Interviewer: What chemical problem does this site pose?

Designer: The target is the ADF-H domain of yeast twinfilin-1. The site spreads over strands and loops where acidic side chains and glutamines lie among hydrophobic ones, so an antibody has to cover nonpolar surface while accommodating groups that normally bond with water. All structures and binding effects here are computed, not measured.

Interviewer: The target sequence is: PLSLTFRVNSEKPINEILDSEGKNLIIFQIDPSNETIQIVQSDTCPSVDELYIDLPGPSYTIFRQGDSSFFIYSCPSGSKVKDRMIYASNKNGFINYLKNDQKIAFSKVVEIGDFVELDKSLLMATNK

The starting antibody Fv is: VH: QVQLQESGPGLVKPSETLSLTCTVSGFSVWWFYWHWVRQAPGKGLEWLGVIDGSGLTKYNTPFTSRLTISVDTSKNQFSLKLSSVTAADTAVYYCARRINKAFDHWGQGTLVTVSS VL: EIVLTQSPDFQSVTPKEKVTITCRASQSVKKLLHWYQQKPDQSPKLLIKHASDLQSGIPSRFSGSGSGTDFTLTINSLEAEDAATYYCQQTHSLPLTFGQGTKLEIK

Computed backbone of the complex, before any changes:
């Protein structure tokens, strides 16, 4: 199994946020200075139509709707090469950590650039 | 808990430069989009501009020649400079964090008076 | 630039009444329309995002509806603490713009 390069820094276990607090959207960013992956947003998002990954840099997102569970790697067009490399190299390790440690599995892993309206339609069409 | 606090001189003379700083606690300025908004006495809210952690900015059109927004990630602050001020620039100035396309946290606001 | 026009500009209301405030956009902002409450001498506070999503910690008597150009903020059973000025905001297009505000006072 792949090892996570950066520590996950969360005050609560991620599965508790999803299961106990009723959140279906969690967005993470990597802080390379502290070598951590941090929650920068957690929320209840009613549908893909209200889903916005509204951050200037790359991120990982857990999004659950109905029976679908998505891991979304977002890499905005303005992202620096170093940031893209850090997120790409940690993606699989973080997915494995979520699966093995937090018991969070995904029906789909999706990579996107800027999060635009077209991505919303394609994202949901792949699971309908 | 995210908190934002504006600071700077409350009185600025006409033709001089208004300079304000927003100090952020709870999260790094590097993560989000950060905005400046102002409100003239008795008036509505006016968006001034936005900056991200890398220093990329967008300004409202009337301010493009006078407004500079900057960020200092080491101090976890972002700042506003508005040059050549007049009495029309008298307002309460707010900093705000954008998340999910909305402004979820606002600073307390600071009144800046331009005295003629 | 997208102009947001609120109605009414001012309303004096009795506690427990239902209050409706409208916001009309000069062109479609889809659901990227948000409502803020501003009490005297305070900063704005986010009430509702994306037209209808109640922000965490906001009382359920507040609700929002609409899409495109026509939006409504509703306060079901007004309380004294709801006396404030209410602003809509669009974040669909730059420049970001706010409505002119609706001031609610308690009779």
């Amino acid at each position: 199994p792949l090892s996570l390069t950066f520590r996950v820094n969360s005050e609560k276990p991620i599965n508790e946020i999803l299961d106990s607090e009723g959140k279906n959207l969690i967005i993470f960013q990597i802080d390379p200075s502290n070598e951590t992956i941090q929650i920068v947003q957690s929320d209840t998002c009613p549908s893909v139509d209200e889903l916005y990954i509204d951050l200037p840099g790359p991120s990982y997102t857990i999004f659950r709707q109905g029976d679908s569970s998505f891991f979304i790697y977002s890499c905005p067009s303005g992202s620096k090469v170093k940031d893209r490399m850090i997120y790409a190299s940690n993606k699989n390790g973080f997915i494995n950590y979520l699966k093995n440690d937090q018991k969070i599995a995904f029906s789909k892993v999706v990579e996107i650039g800027d999060f635009v309206e077209l991505d919303k339609s394609l994202l949901m069409a792949t699971n309908k | 808990q995210v908190q934002l606090q504006e600071s700077g001189p409350g009185l600025v003379k006409p033709s001089e430069t208004l300079s304000l700083t927003c100090t952020v606690s709870g999260f790094s300025v590097w993560w989000f989009y950060w905005h400046w908004v102002r409100q003239a006495p008795g008036k509505g809210l006016e968006w001034l501009g936005v900056i991200d952690g890398s220093g990329l900015t967008k300004y409202n059109t009337p301010f493009t020649s006078r407004l500079t927004i900057s960020v200092d990630t080491s101090k976890n602050q972002f700042s506003l400079k508005l040059s050549s001020v007049t009495a029309a620039d008298t307002a309460v100035y707010y900093c705000a964090r954008r998340i999910n396309k909305a402004f979820d946290h606002w600073g307390q606001g600071t009144l800046v008076t331009v005295s003629s | 630039e997208i102009v947001l026009t609120q109605s009414p500009d001012f309303q004096s209301v009795t506690p427990k009444e239902k209050v409706t405030i409208t916001c009309r956009a000069s062109q479609s902002v889809k659901k990227l329309l948000h409502w803020y409450q501003q009490k005297p001498d305070q900063s704005p506070k986010l009430l509702i995002k994306h037209a209808s999503d109640l922000q965490s910690g906001i009382p359920s008597r507040f609700s929002g509806s609409g899409s495109g150009t026509d939006f409504t903020l509703t306060i079901n059973s007004l309380e004294a603490e709801d006396a404030a000025t209410y602003y809509c905001q669009q974040t669909h297009s730059l420049p970001l713009t706010f409505g002119q505000g609706t001031k609610l006072e308690i009779k």

HC and LC mark its heavy and light chains, each numbered sequentially. What does the framework mutation LC K49Y do?

Designer: It is predicted to be deleterious. The lysine forms a salt bridge with target D43, whereas tyrosine only grazes target D43 and T44, so the missing charge is a likely cause. HC K101 also loses its salt bridge to target D54. The starting design remains the parent, the best so far, on which the next trial builds.

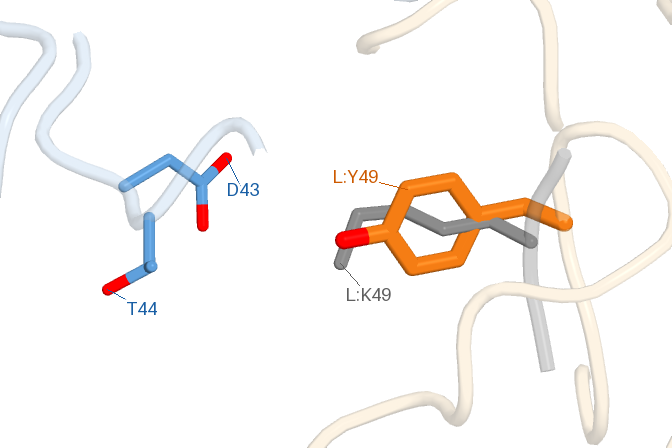
LC K49Y beside target D43 and T44, with the old side chain gray, the new one orange and target residues blue. Only one of the repeated predictions is pictured each time, with dashes for its possible hydrogen bonds; the discussion ignores those that don't recur across predictions.

Interviewer: And HC N100M, in CDR-H3?

Designer: Computed binding is about the same, so the parent stays. Methionine trades a hydrogen bond to target Q41 for nonpolar contact with target L25. Contacts also shift around CDR-H1, and HC K101 loses a backbone hydrogen bond, so gains and losses may cancel.

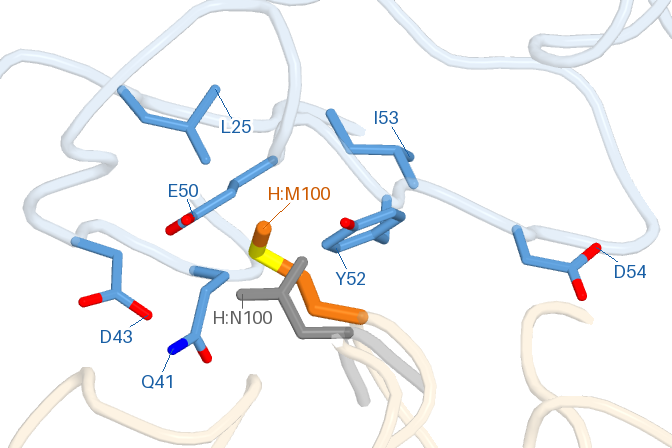
HC N100M with nearby target residues, including L25 and Q41.

Interviewer: What about its neighbor, HC I99N?

Designer: That is a predicted loss, and isoleucine stays. It rests against target Q41, while asparagine hardly reaches Q41 or target D54, and the HC K101 salt bridge disappears. Even beside a polar glutamine, nonpolar bulk seems useful.

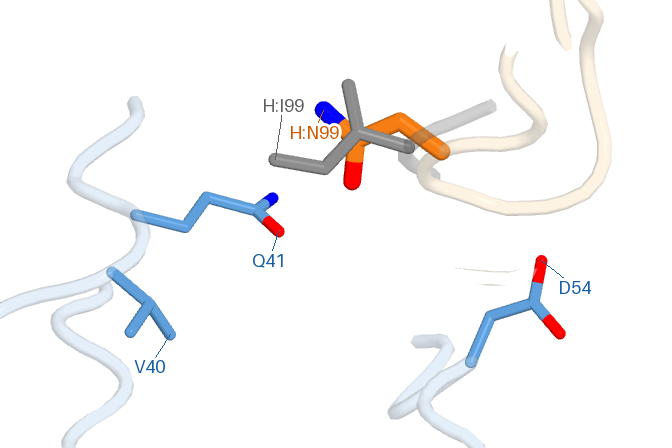
HC I99N near target V40, Q41 and D54.

Interviewer: How does HC Y33R + HC K101H fare?

Designer: Computed binding drops sharply, and the pair is dropped. In the parent, HC Y33 of CDR-H1 covers target D54, L55 and P56, while HC K101 of CDR-H3 contacts target Y52 and holds D54 through a salt bridge and a backbone hydrogen bond. The mutant cannot be placed reliably on the target, so its contacts are unknown, and neither mutation can be blamed alone.

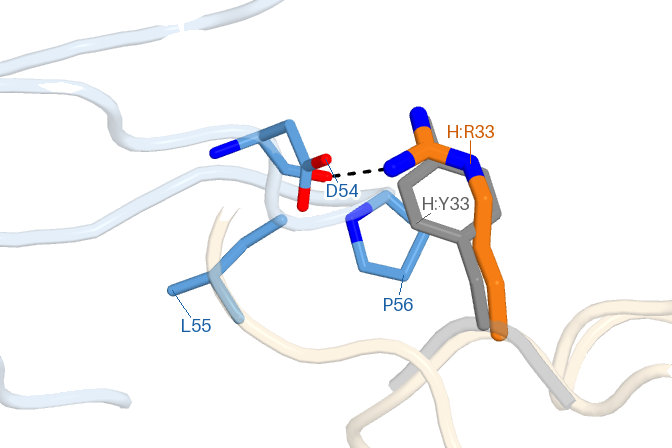
HC Y33R with target D54, L55 and P56.

Interviewer: What happens with LC D53T, in CDR-L2?

Designer: It is predicted to stabilize the complex and becomes the parent. Both side chains touch target P46, but aspartate also puts a negative charge near target E50. Threonine keeps the contact and presumably relieves the repulsion.

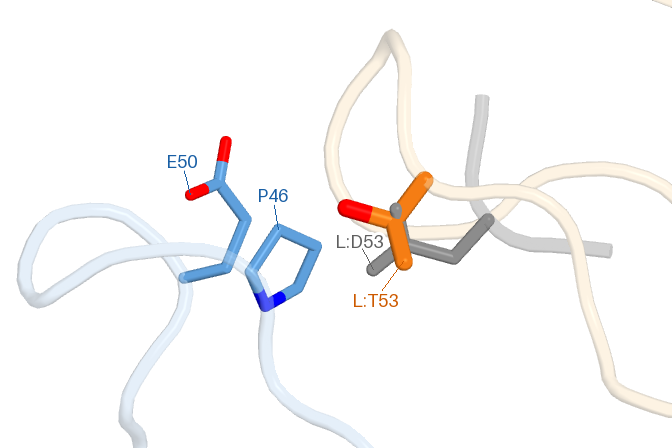
LC D53T beside target P46 and E50.

Interviewer: And LC K31I + LC H50R?

Designer: Together they are predicted to be neutral, and neither is kept. In CDR-L1, isoleucine replaces the salt bridge to target E50 with simple contact. In CDR-L2, arginine stays against target Y52, as histidine does, and hydrogen-bonds to the E50 backbone. LC T53 also bonds to E50 and leaves target P46. The new bonds may offset the lost charge pair.

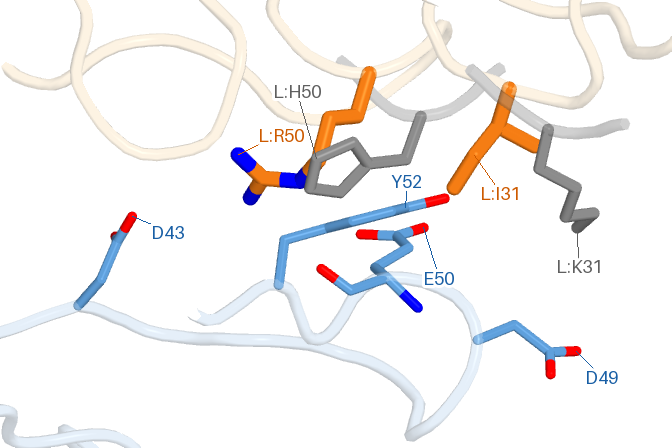
LC K31I + LC H50R among target D43, D49, E50 and Y52.

Interviewer: What does HC Y33L + HC D52F give?

Designer: A large predicted loss, so the parent stands. The tyrosine lies along target D54 to P56, and HC D52, in CDR-H2, also meets P56. The mutant has no trustworthy modelled arrangement. Both sharply deleterious pairs remove HC Y33, which is suggestive, but each carries another mutation.

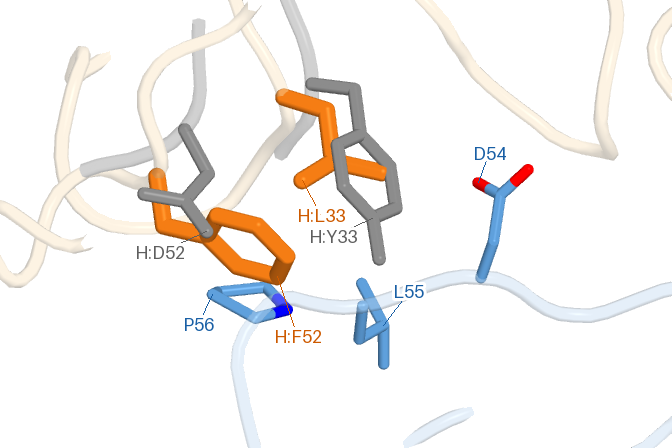
HC Y33L + HC D52F near target D54, L55 and P56.

Interviewer: How about HC W31S + LC S52H?

Designer: Computed binding goes up slightly, and both enter the parent. In CDR-H1, tryptophan's contact with target Q29, D31 and V40 gives way to a serine hydrogen bond with Q29. At LC position 52, in CDR-L2, neither residue touches the target consistently. This trial cannot say which mutation helps.

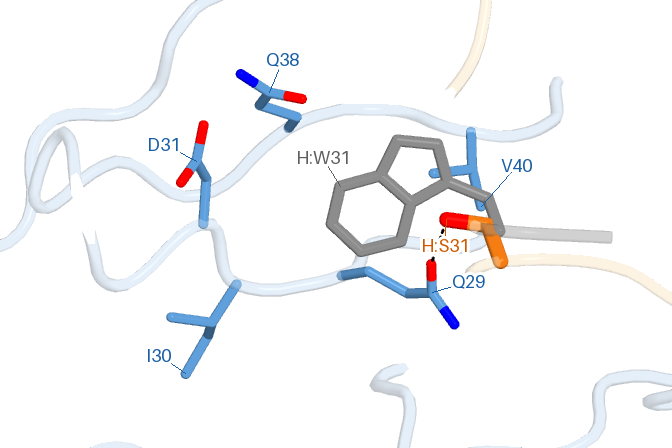
HC W31S with target Q29, I30, D31, Q38 and V40.

Interviewer: What if HC S31W puts the tryptophan back?

Designer: It is predicted to be neutral, so serine stays. The ring spreads over target Q29, I30, D31, Q38 and V40, but the hydrogen bond to Q29 goes. Elsewhere, HC N100 gains contact with target Y52 and LC H50 leaves target E50. In this parent, broad coverage and a small hydrogen-bonding group seem worth about the same.

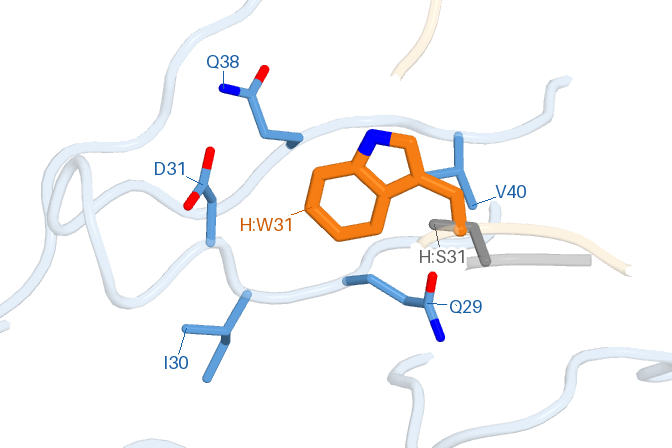
HC S31W with target Q29, I30, D31, Q38 and V40.

Interviewer: What does HC Y33W do on its own?

Designer: It is predicted to destabilize the complex, and tyrosine is retained. Tryptophan keeps target P56 but loses D54 and L55. LC K31 also loses its salt bridge to target E50, and LC L32 and LC H50 come away from target Y52. The larger ring may disturb how the whole antibody sits.

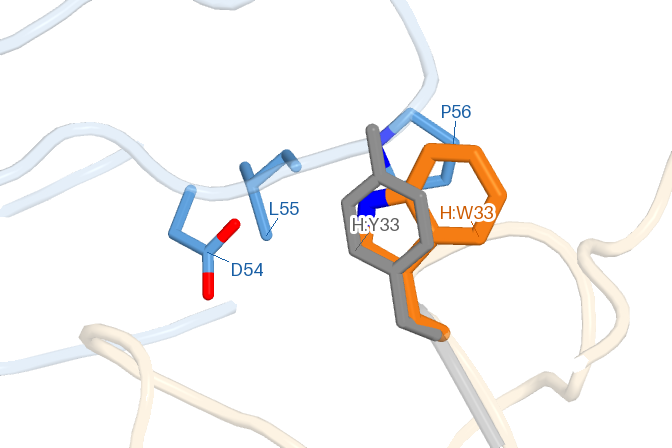
HC Y33W beside target D54, L55 and P56.

Interviewer: And HC I99V?

Designer: Computed binding goes down, leaving the parent unchanged. Valine still touches target Q41, and changes elsewhere are mixed, with HC N100 gaining target Y52 as LC H50 loses it. The contacts don't clearly explain the result. Taken with asparagine, it suggests that isoleucine's size and shape matter.

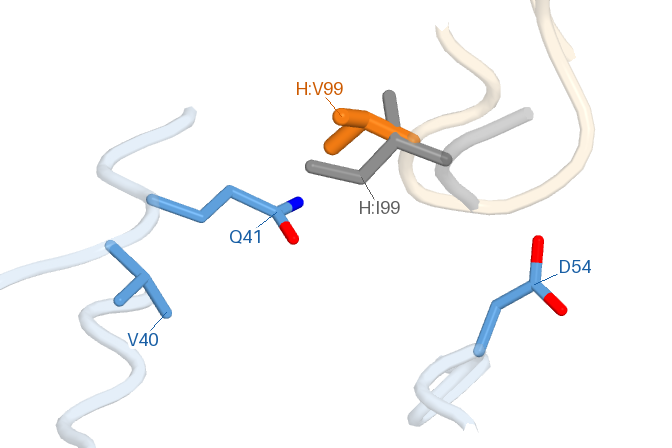
HC I99V near target V40, Q41 and D54.

Interviewer: What is the effect of HC F32V, in CDR-H1?

Designer: There is little predicted change, and phenylalanine stays. Its ring spans target V40 and L55, while valine reaches only L55. New hydrogen bonds, from HC S31 to target Q29 and HC N100 to target Y52, may compensate.

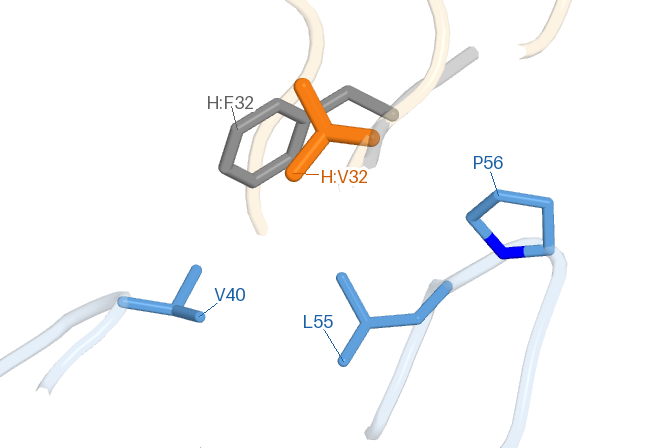
HC F32V with target V40, L55 and P56.

Interviewer: And HC W30S, in the same loop?

Designer: It is predicted to be beneficial and joins the parent. Tryptophan leans on target K80, whereas serine merely brushes target P56. Meanwhile, HC S31 gains a backbone hydrogen bond to target Q29. Removing the bulky ring may let the loop settle better against that strand.

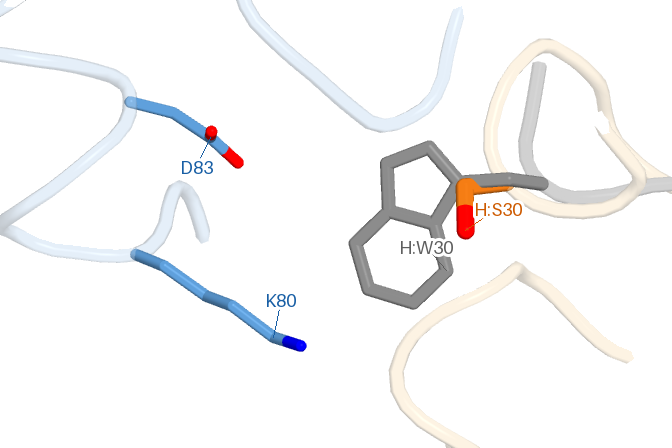
HC W30S with target K80 and D83.

Interviewer: How does HC S31W fare in this parent?

Designer: Here it is a predicted gain, and it is carried forward. Tryptophan gives up serine's backbone hydrogen bond but still bonds to target Q29, while covering Q29, I30, D31 and V40. In the earlier trial, it offers coverage without that bond. The two parents differ only at HC position 30, so the smaller neighbor probably lets the ring do both.

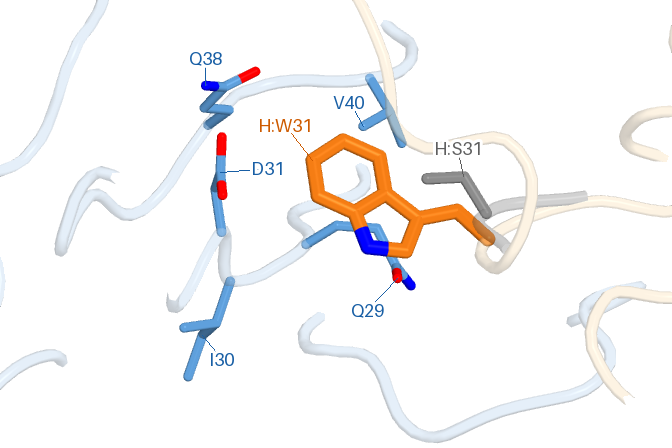
HC S31W among target Q29, I30, D31, Q38 and V40.

Interviewer: What about HC K101R?

Designer: Computed binding holds about level, and lysine stays. Arginine preserves contact with target Y52 and D54, including the backbone hydrogen bond, but lacks the salt bridge. It bonds to the backbone of target M124, while HC Y33 and HC K58 reach target K128. These contacts near the target's C-terminus may make up the difference.

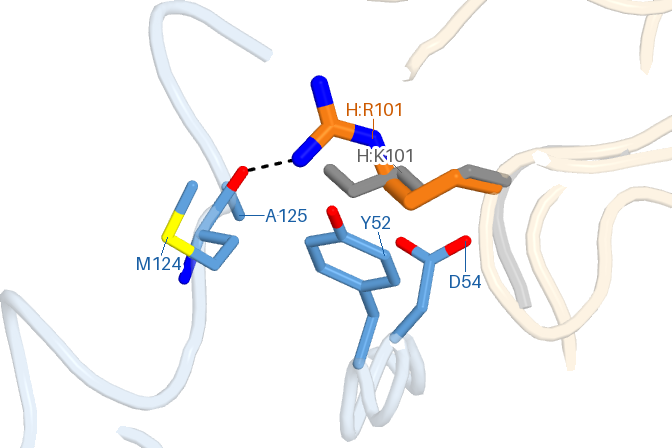
HC K101R with target Y52, D54, M124 and A125.

Interviewer: And HC W31F?

Designer: That is predicted to be deleterious, so tryptophan remains. Phenylalanine covers the same target residues but has no ring NH, and the hydrogen bond to target Q29 vanishes. LC T53 also leaves target P46. This supports the inference that an aromatic ring here does best when it also bonds to Q29.

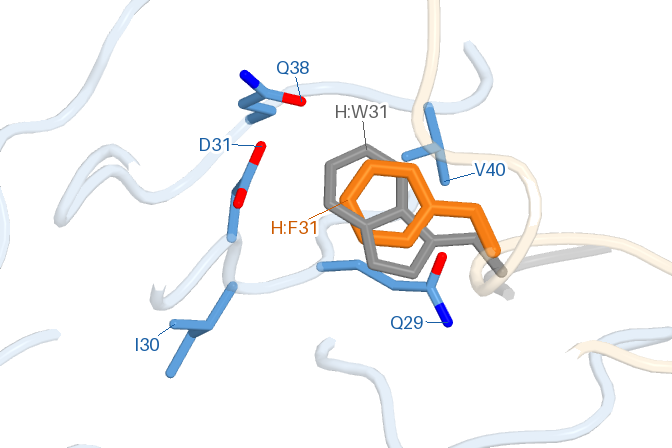
HC W31F beside target Q29, I30, D31, Q38 and V40.

Interviewer: What does HC N100L do?

Designer: It brings a slight predicted gain and is kept. In this parent, asparagine only skims its surroundings, while leucine nestles against target L25, D43 and I53. HC R97 gains a hydrogen bond to target Q41, and some light-chain contacts shift. Since methionine is neutral in an earlier parent, leucine's branched shape or the changed background may matter beyond hydrophobicity.

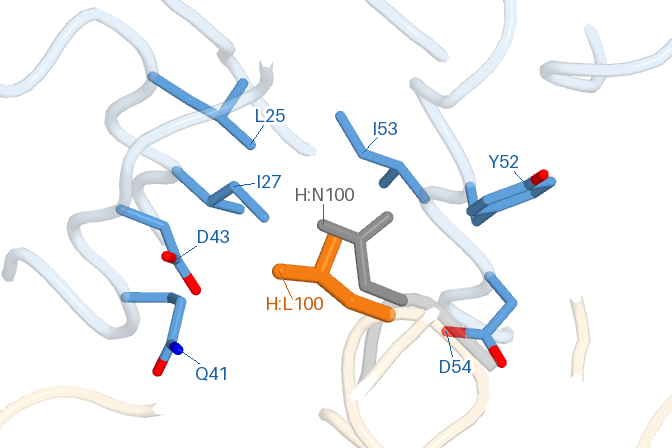
HC N100L among target residues including L25, Q41, D43 and I53.

Interviewer: Which design is best overall?

Designer: The one carrying HC W30S + HC N100L + LC S52H + LC D53T, with HC W31 as at the start. Its computed binding is far better than the starting design's, and its interface is modelled with confidence.

Its sequence is: VH: QVQLQESGPGLVKPSETLSLTCTVSGFSVSWFYWHWVRQAPGKGLEWLGVIDGSGLTKYNTPFTSRLTISVDTSKNQFSLKLSSVTAADTAVYYCARRILKAFDHWGQGTLVTVSS VL: EIVLTQSPDFQSVTPKEKVTITCRASQSVKKLLHWYQQKPDQSPKLLIKHAHTLQSGIPSRFSGSGSGTDFTLTINSLEAEDAATYYCQQTHSLPLTFGQGTKLEIK

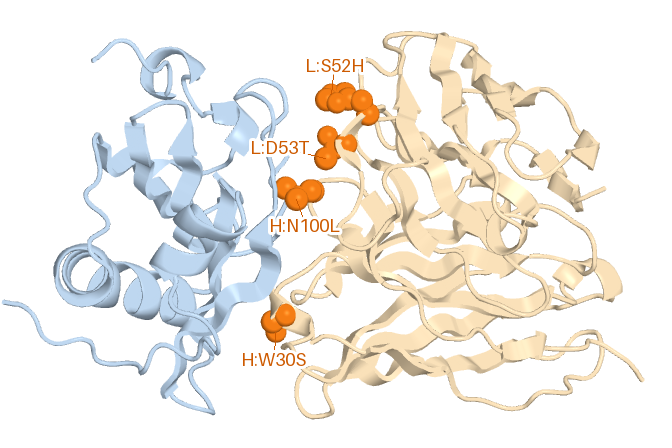
The whole final complex, with the target pale blue, the binder pale orange and side chains that differ from the start as orange spheres.

Interviewer: So what does this target want from a binder?

Designer: On the heavy chain, the predictions favor tyrosine at HC 33, lying along target D54 to P56, and tryptophan at HC 31, covering the strands and bonding to target Q29, with a small neighbor at HC 30. They favor isoleucine at HC 99 against target Q41 and, mildly, leucine at HC 100 beside target L25 and I53. HC 32 tolerates valine, and HC 101 tolerates arginine.

Around the acidic residues, the favored design supplies positive partners: LC K49 for target D43, HC R98 for target D54 and LC K31 for target E50, though that last pairing is replaceable as part of a double mutation. LC H52 also hydrogen-bonds to E50 in the final model, but its separate contribution is uncertain.

The predictions argue against an acid at LC 53 near target E50, tyrosine in place of LC K49, a smaller side chain at HC 99, phenylalanine at HC 31, and tryptophan at HC 30 or HC 33.